Scientist: The target is an EthD family reductase from Sphingomonas, possibly just one domain of it, and the binder is a nanobody that meets a patch of helices, strands and loops. Both are numbered sequentially, without an antibody scheme.

Target: MYILTITFANSTGATFDFDYFRNDHLPKIGRAFGPYGLGYASVLRGEEGVDGKAPPYFATVILSFREESGARDALASGDGQALLDDMAAFTNTKPVLQFNTPVA

Starting nanobody: QVQLQESGGGLVQPGGSLRLSCAASGSLSGLIGMGWYRQDPGKGRELVALIRTSGDINYAGSVKGRFTISRDNAKNTVYLEMSSLKPEDTAVYYCNAKLSTSRGYLTNFWGQGTQVTVSS

Backbone model:
Amino acid sequence: MYILTITFANSTGATFDFDYFRNDHLPKIGRAFGPYGLGYASVLRGEEGVDGKAPPYFATVILSFREESGARDALASGDGQALLDDMAAFTNTKPVLQFNTPVA
Amino acid sequence: QVQLQESGGGLVQPGGSLRLSCAASGSLSGLIGMGWYRQDPGKGRELVALIRTSGDINYAGSVKGRFTISRDNAKNTVYLEMSSLKPEDTAVYYCNAKLSTSRGYLTNFWGQGTQVTVSS
């Protein structure tokens, strides 16, 4: 199992269109990455920090792939690159993308 | 509430031009940007062009160099000048306004859509 995480920081001046992201962008992820062995996807909306202040992250996306090659190939694909270009439709920030493996 | 009134769509031949307008009215407090999205049947909406109150402009790669977005702040109106139109540009075009909340999340307001059809 190989996991791609995408995080969107809530920095000064940052904005995030969660309605577009959920309703229009997420289905594109499923279509584009499904052929590469995407099995599980979790999308987290940032509500607040544990200190009660604005959330440090607008959203966290967790994409579980069956194999490492699937995750790498999906992101490197033409459809994967088009998804990165689509991010301007819902945020003015550059997300952090990271590959991960489960510890437990 | 924000209301958006679109105009300017229609049928045009390949290589032709159209100019879309969208006038915004109502409560515009917190406005961060206005723009245009388009949608083919059965697909999600795609950004076409967005102009932010900061002055930043974003275009979809497929329209860059052919479409120009502009804003008349006095009239709260945005325009999309569409040139060198292709059959692939056929879609319903929706005017969009984005208003910021206190946490940086956006609320979207949408027009009813205007059909653009590029066909010989």
């Amino acid at each position: 199992m190989y996991i791609l995480t995408i995080t969107f920081a809530n920095s000064t001046g940052a904005t995030f269109d969660f309605d577009y992201f959920r309703n229009d962008h997420l289905p594109k992820i499923g279509r584009a990455f499904g052929p590469y062995g995407l099995g599980y996807a979790s999308v987290l909306r940032g509500e607040e920090g544990v200190d009660g202040k604005a959330p440090p992250y607008f959203a966290t996306v967790i994409l579980s792939f069956r194999e490492e090659s699937g995750a790498r190939d999906a992101l490197a694909s033409g459809d994967g690159q088009a998804l990165l270009d689509d991010m301007a439709a819902f945020t003015n920030t550059k997300p952090v993308l990271q590959f991960n493996t489960p510890v437990a | 509430q924000v209301q958006l009134q679109e105009s300017g769509g229609g049928l045009v031949q390949p290589g032709g031009s159209l100019r879309l307008s969208c006038a915004a009215s109502g409560s515009l407090s917190g406005l961060i940007g206005m723009g245009w999205y388009r949608q083919d049947p059965g697909k999600g909406r795609e950004l076409v062009a967005l102009i932010r109150t900061s002055g930043d402009i974003n275009y979809a790669g497929s329209v860059k160099g052919r479409f120009t977005i502009s804003r008349d702040n006095a009239k709260n109106t945005v325009y999309l000048e569409m040139s060198s139109l292709k059959p692939e540009d056929t879609a319903v075009y929706y005017c969009n306004a984005k208003l910021s909340t206190s946490r940086g999340y956006l609320t979207n307001f949408w027009g009813q859509g205007t059909q653009v059809t590029v066909s010989s």

What makes up the site?

Colleague: The target offers a loop from Ala14 to Asp17, next to helical Phe18 and strand residues Arg45 and Phe58. The binder's CDR3 lies there, while its framework meets the target's Tyr20, Asp24, Lys28 and Ala89. All structures and binding outcomes here are computed, and none is measured.

Scientist: We begin with K98R and Y105I in CDR3. Lys98 forms a salt bridge with the target's Asp17. Tyr105 rests against target Phe16, Phe18, Arg45 and Phe58 and hydrogen-bonds to the backbone of Gly46 and Phe58. What happens?

Colleague: Predicted binding is weaker, and no reliable pose emerges. Isoleucine may fill that aromatic pocket poorly, but either swap could be responsible.

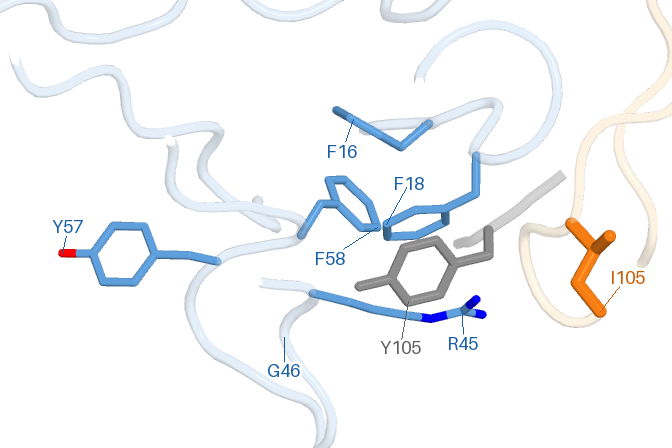
Y105I near target Phe16, Phe18, Arg45 and Phe58, with the old side chain gray, the new one orange and target residues blue. These views use one predicted model apiece and draw its polar contacts as dashes; the text follows the consensus of the predictions, so the two can differ.

Scientist: What about G104P? The binder's Gly104 makes a backbone-to-backbone hydrogen bond with target Phe16.

Colleague: The predicted effect is negative, with the binder's placement uncertain. Proline lacks an amide hydrogen and restricts the backbone, so this spot may need glycine's flexibility and small size.

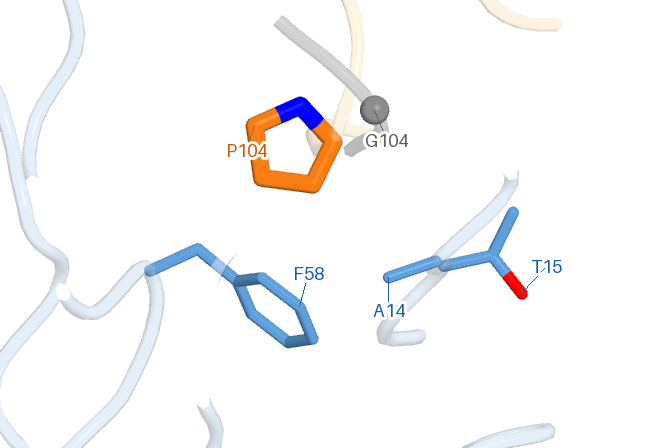
G104P near target Ala14, Thr15 and Phe58.

Scientist: And I32V, in CDR1, where Ile32 has no lasting contact with the target?

Colleague: That swap is predicted to improve binding, and it enters the running best. Valine makes no steady contact either, so the interface doesn't explain the gain.

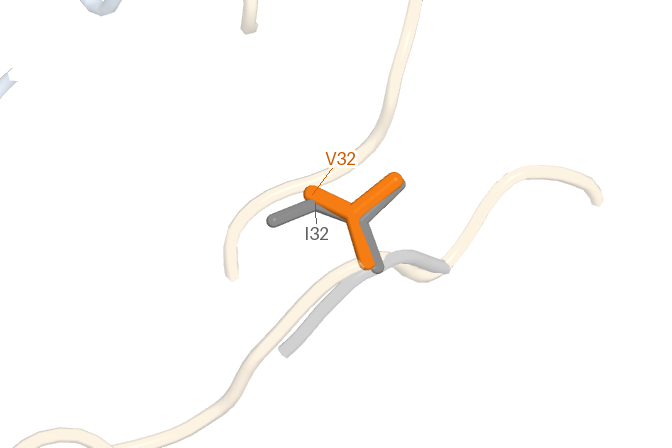
I32V, with no target residue near enough to draw.

Scientist: The next step combines Y105W and N108A. Tyr105 sits in the aromatic pocket, and Asn108 hydrogen-bonds to target Asp17.

Colleague: Predicted binding is stronger, and both swaps carry forward. Trp105 touches the same four pocket residues without tyrosine's hydrogen bonds, while Ala108 only grazes Asp17. The binder's Arg103 also loses a bond to the backbone of target Glu47. Those bonds seem dispensable, though this step can't tell us which swap helps.

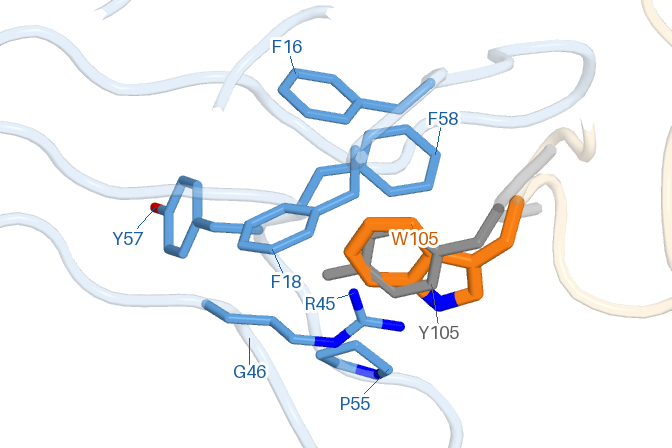
Y105W near target Phe16, Phe18, Arg45 and Phe58.

Scientist: How do W105G and L106I fare? Trp105 occupies the pocket, while Leu106 lies against target Thr15, Phe16 and Asp17 and pairs its backbone with Phe16.

Colleague: Together they are predicted to impair binding severely, leaving no dependable pose. Glycine would empty the pocket, although the leucine swap may contribute too.

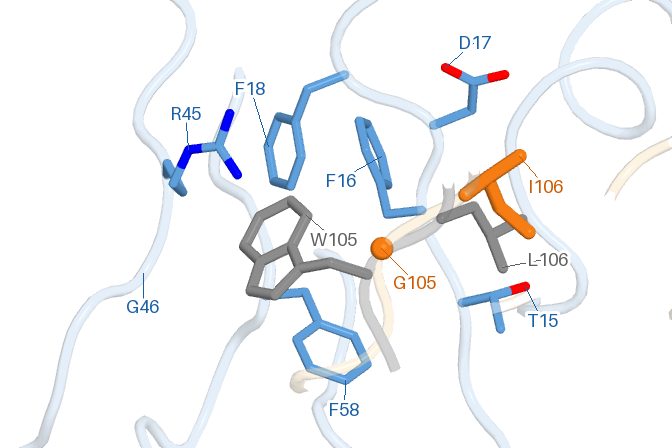
W105G and L106I near target Thr15, Phe16, Phe18 and Phe58.

Scientist: Take G104Q with A108S. Gly104 bonds to the backbone of target Phe16, and Ala108 just brushes Asp17.

Colleague: The predicted effect is strongly negative, and the complex can't be modelled with confidence. I suspect glutamine fits poorly where glycine sat, but serine's part is unknown.

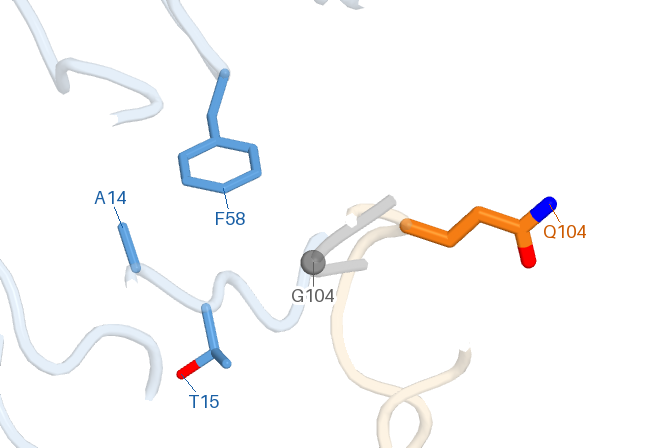
G104Q, overlaid on the earlier pose, near target Ala14, Thr15 and Phe58.

Scientist: What of T101I and S102G? Neither original CDR3 residue touches the target steadily.

Colleague: Predicted binding is much stronger, so both join the running best. The new residues also lack steady contacts, but the backbone of neighboring Arg103 gains a hydrogen bond to target Asn10. The pair may let the loop settle into a better shape.

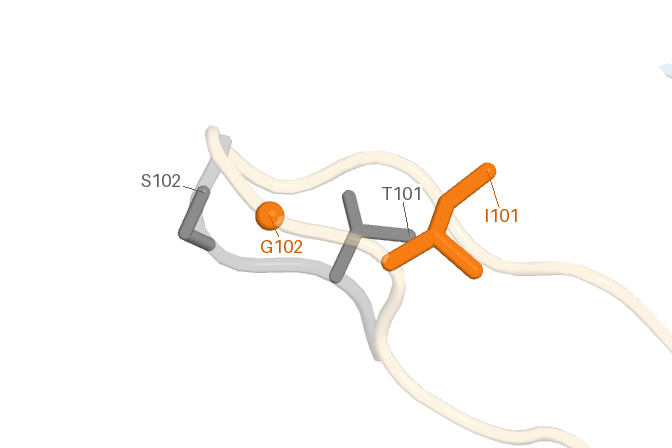
T101I and S102G, with no target residue within drawing range.

Scientist: Now R52S and G104L. In CDR2, Arg52 leans on target Asn92, and Gly104 has its backbone bond to Phe16.

Colleague: This step is predicted to impair binding greatly, and it yields no trustworthy pose. That fits a need for glycine at 104, though shortening Arg52 could also cost something.

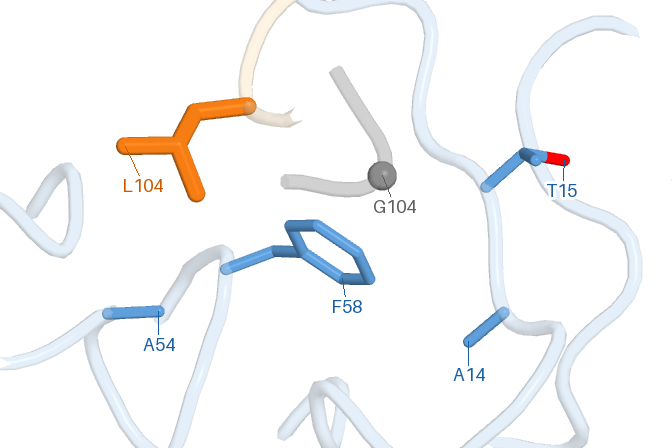
G104L, overlaid on the earlier pose, near target Ala14, Thr15, Ala54 and Phe58.

Scientist: What does L106Q do alone? Leu106 covers target Thr15, Phe16 and Asp17.

Colleague: Predicted binding becomes far weaker. Glutamine keeps those contacts and the backbone bond, and the binder's Thr107 even gains a hydrogen bond to target Asp19, but Arg103 loses its bond to Asn10. A polar amide probably suits this surface less well than leucine's nonpolar side chain.

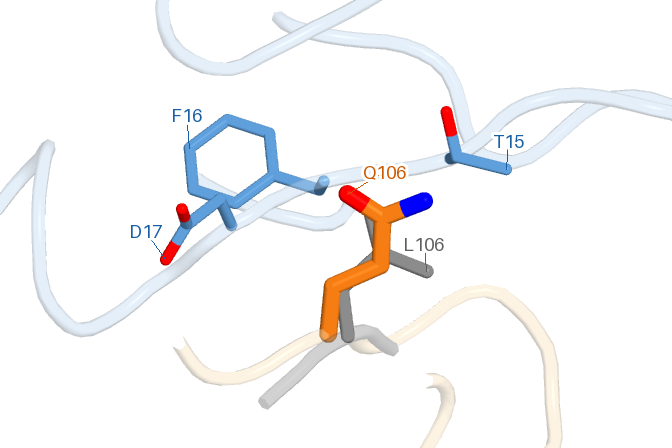
L106Q beside target Thr15, Phe16 and Asp17.

Scientist: And L106I by itself, replacing that same leucine against the target's loop?

Colleague: Here the predicted effect is sharply negative. Isoleucine retains the same partners and backbone bond, so the contacts offer no explanation. It branches closer to the backbone, which suggests that shape matters as well as hydrophobicity.

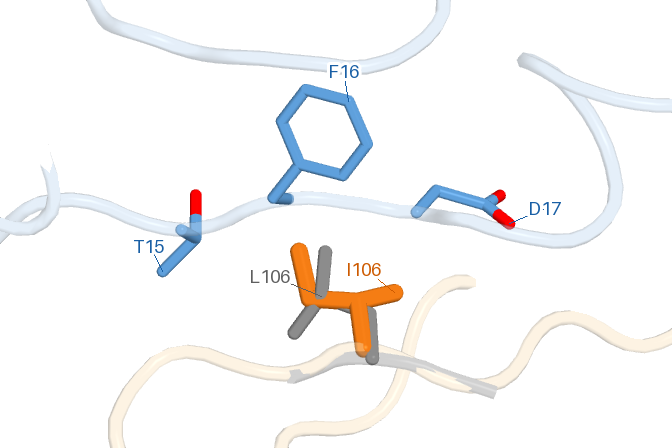
L106I beside target Thr15, Phe16 and Asp17.

Scientist: W105Y puts tyrosine back where Trp105 meets target Phe16, Phe18, Arg45 and Phe58. How does it compare?

Colleague: Predicted binding is essentially unchanged, and the running best keeps tryptophan. Tyrosine gives up the contact with target Arg45 but regains its bonds to the backbone of Gly46 and Phe58, and Arg103 bonds to Glu47 again. Either ring seems to serve, so the earlier gain may owe something to N108A.

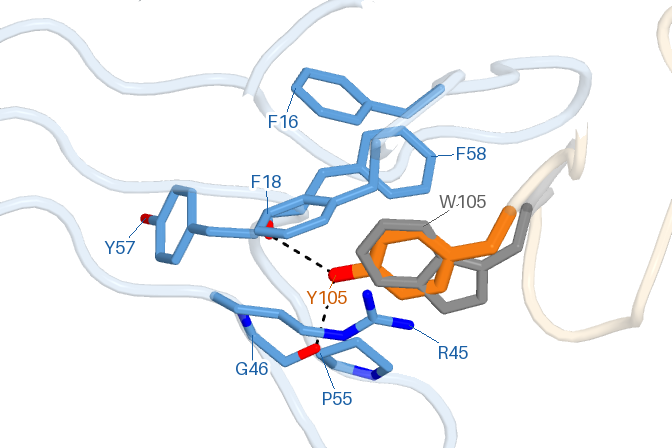
W105Y near target Phe16, Phe18, Gly46 and Phe58.

Scientist: In CDR2 we have L50F with R52E. Leu50 hardly reaches target Ala88, and Arg52 rests on Asn92.

Colleague: The pair is predicted to impair binding badly, with no well-defined pose. Added bulk at 50 or reversed charge at 52 could each be the cause.

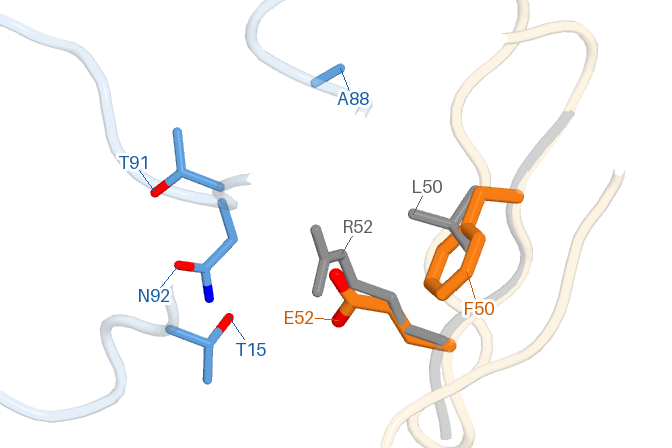
L50F and R52E, overlaid on the earlier pose, near target Ala88, Thr91 and Asn92.

Scientist: Consider R103L and L106Y. Arg103 touches target Ala54 and bonds through its backbone to Asn10, while Leu106 lies along Thr15 to Asp17.

Colleague: Much weaker binding is predicted, and the binder finds no convincing position. Both changes alter how CDR3 could meet the target's loops, and their effects can't be separated here.

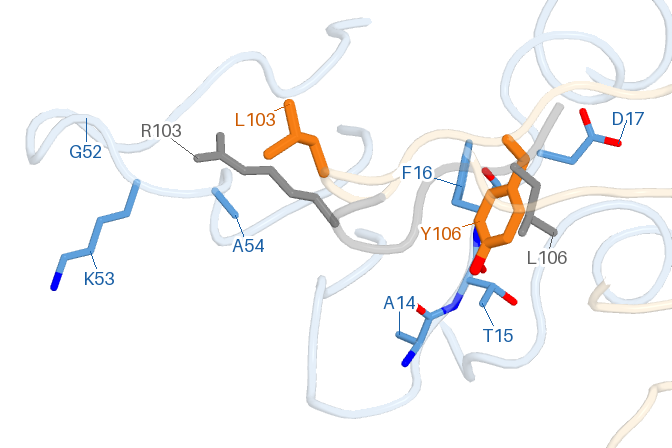
R103L and L106Y, overlaid on the earlier pose, near target Thr15, Phe16, Asp17 and Ala54.

Scientist: What about R103D with G104V? Arg103 contacts target Asn10 and Ala54, and Gly104 bonds to Phe16.

Colleague: The predicted effect is heavily negative, and the pose is unresolved. Valine may crowd the glycine's spot, while aspartate reverses the charge next door.

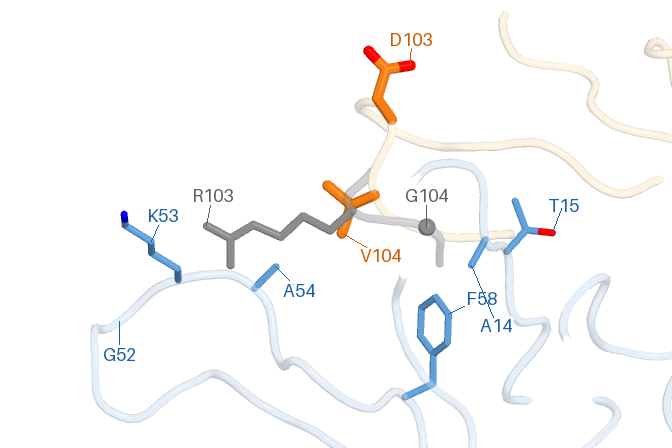
R103D and G104V, overlaid on the earlier pose, near target Ala14, Thr15, Ala54 and Phe58.

Scientist: Then R52Y and R103Y replace the arginines that touch target Asn92 and, in CDR3, Asn10 and Ala54.

Colleague: Predicted binding is far weaker. The binder shifts, neither tyrosine holds a steady contact, and its Asn58 leaves target Ala88. One or both arginines may help set the orientation.

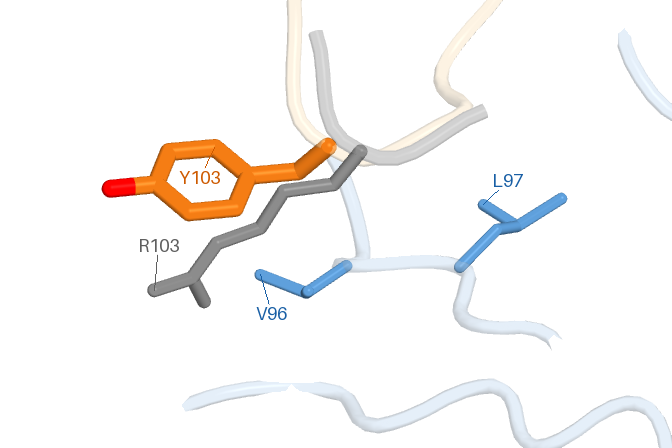
R103Y, with the earlier binder overlaid on the new pose, near target Val96 and Leu97.

Scientist: How about W105F and L106Y, changing the tryptophan in the pocket and the leucine on target Thr15 to Asp17?

Colleague: They are predicted to impair binding markedly, and no credible pose results. Phenylalanine preserves an aromatic ring, so I suspect the bulkier residue at 106, though this pair can't prove it.

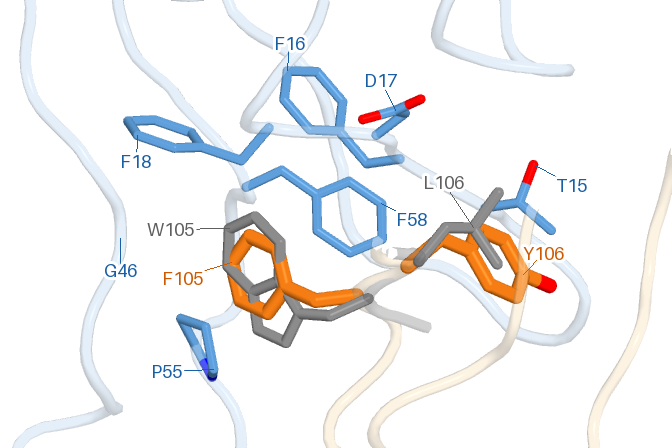
W105F and L106Y near target Thr15, Phe16, Phe18 and Phe58.

Scientist: And L106Y alone, at that same contact with the target's Thr15 to Asp17?

Colleague: The predicted effect is strongly negative, again without a reliable pose. This swap could therefore account for both paired losses that include it. With glutamine and isoleucine also disfavored, the site appears to need leucine's particular shape.

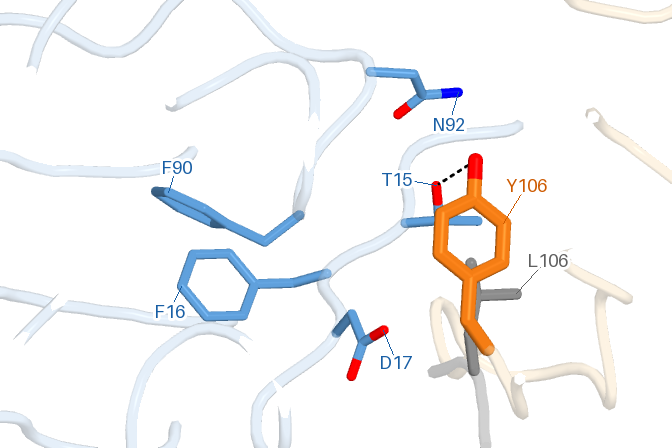
L106Y near target Thr15, Phe16, Asp17 and Asn92.

Scientist: Which design comes out best overall?

Colleague: The one carrying I32V, T101I, S102G, Y105W and N108A. Its predicted binding is much stronger than the starting nanobody's, with moderate confidence in the interface.

Final nanobody: QVQLQESGGGLVQPGGSLRLSCAASGSLSGLVGMGWYRQDPGKGRELVALIRTSGDINYAGSVKGRFTISRDNAKNTVYLEMSSLKPEDTAVYYCNAKLSIGRGWLTAFWGQGTQVTVSS

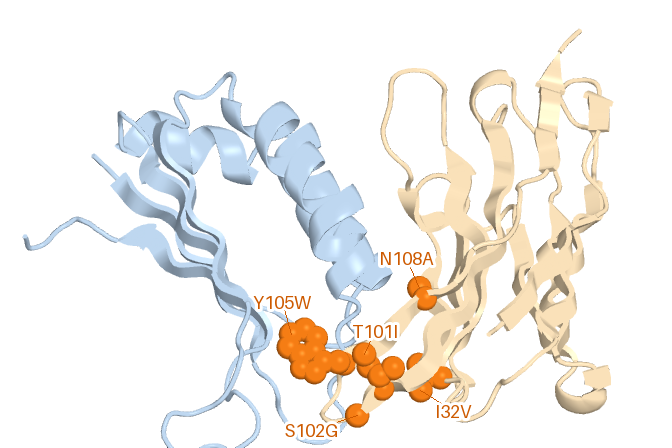
The final complex, with the target pale blue, the binder pale orange and the changed side chains as orange spheres.

Scientist: So what does this target want from a binder?

Colleague: The predictions favor a CDR3 that pairs its backbone with target Phe16 through Gly104 and Leu106, and places tryptophan or tyrosine at 105 among target Phe16, Phe18 and Phe58. Ile101 and Gly102 are favored together, apparently for loop shape, and position 108 needs no hydrogen bond to target Asp17.

The modelled interface also uses the binder's Lys98 against Asp17, and its framework residues Tyr37, Arg45, Leu47 and Trp110 on the target's helices, although the framework goes untested. Keeping the binder's Arg52, Lys98 and Arg103 is prudent, but the evidence comes only from paired swaps. Above all, the predictions argue against replacing Gly104, removing the ring at 105, or trading Leu106 for a polar, beta-branched or aromatic side chain.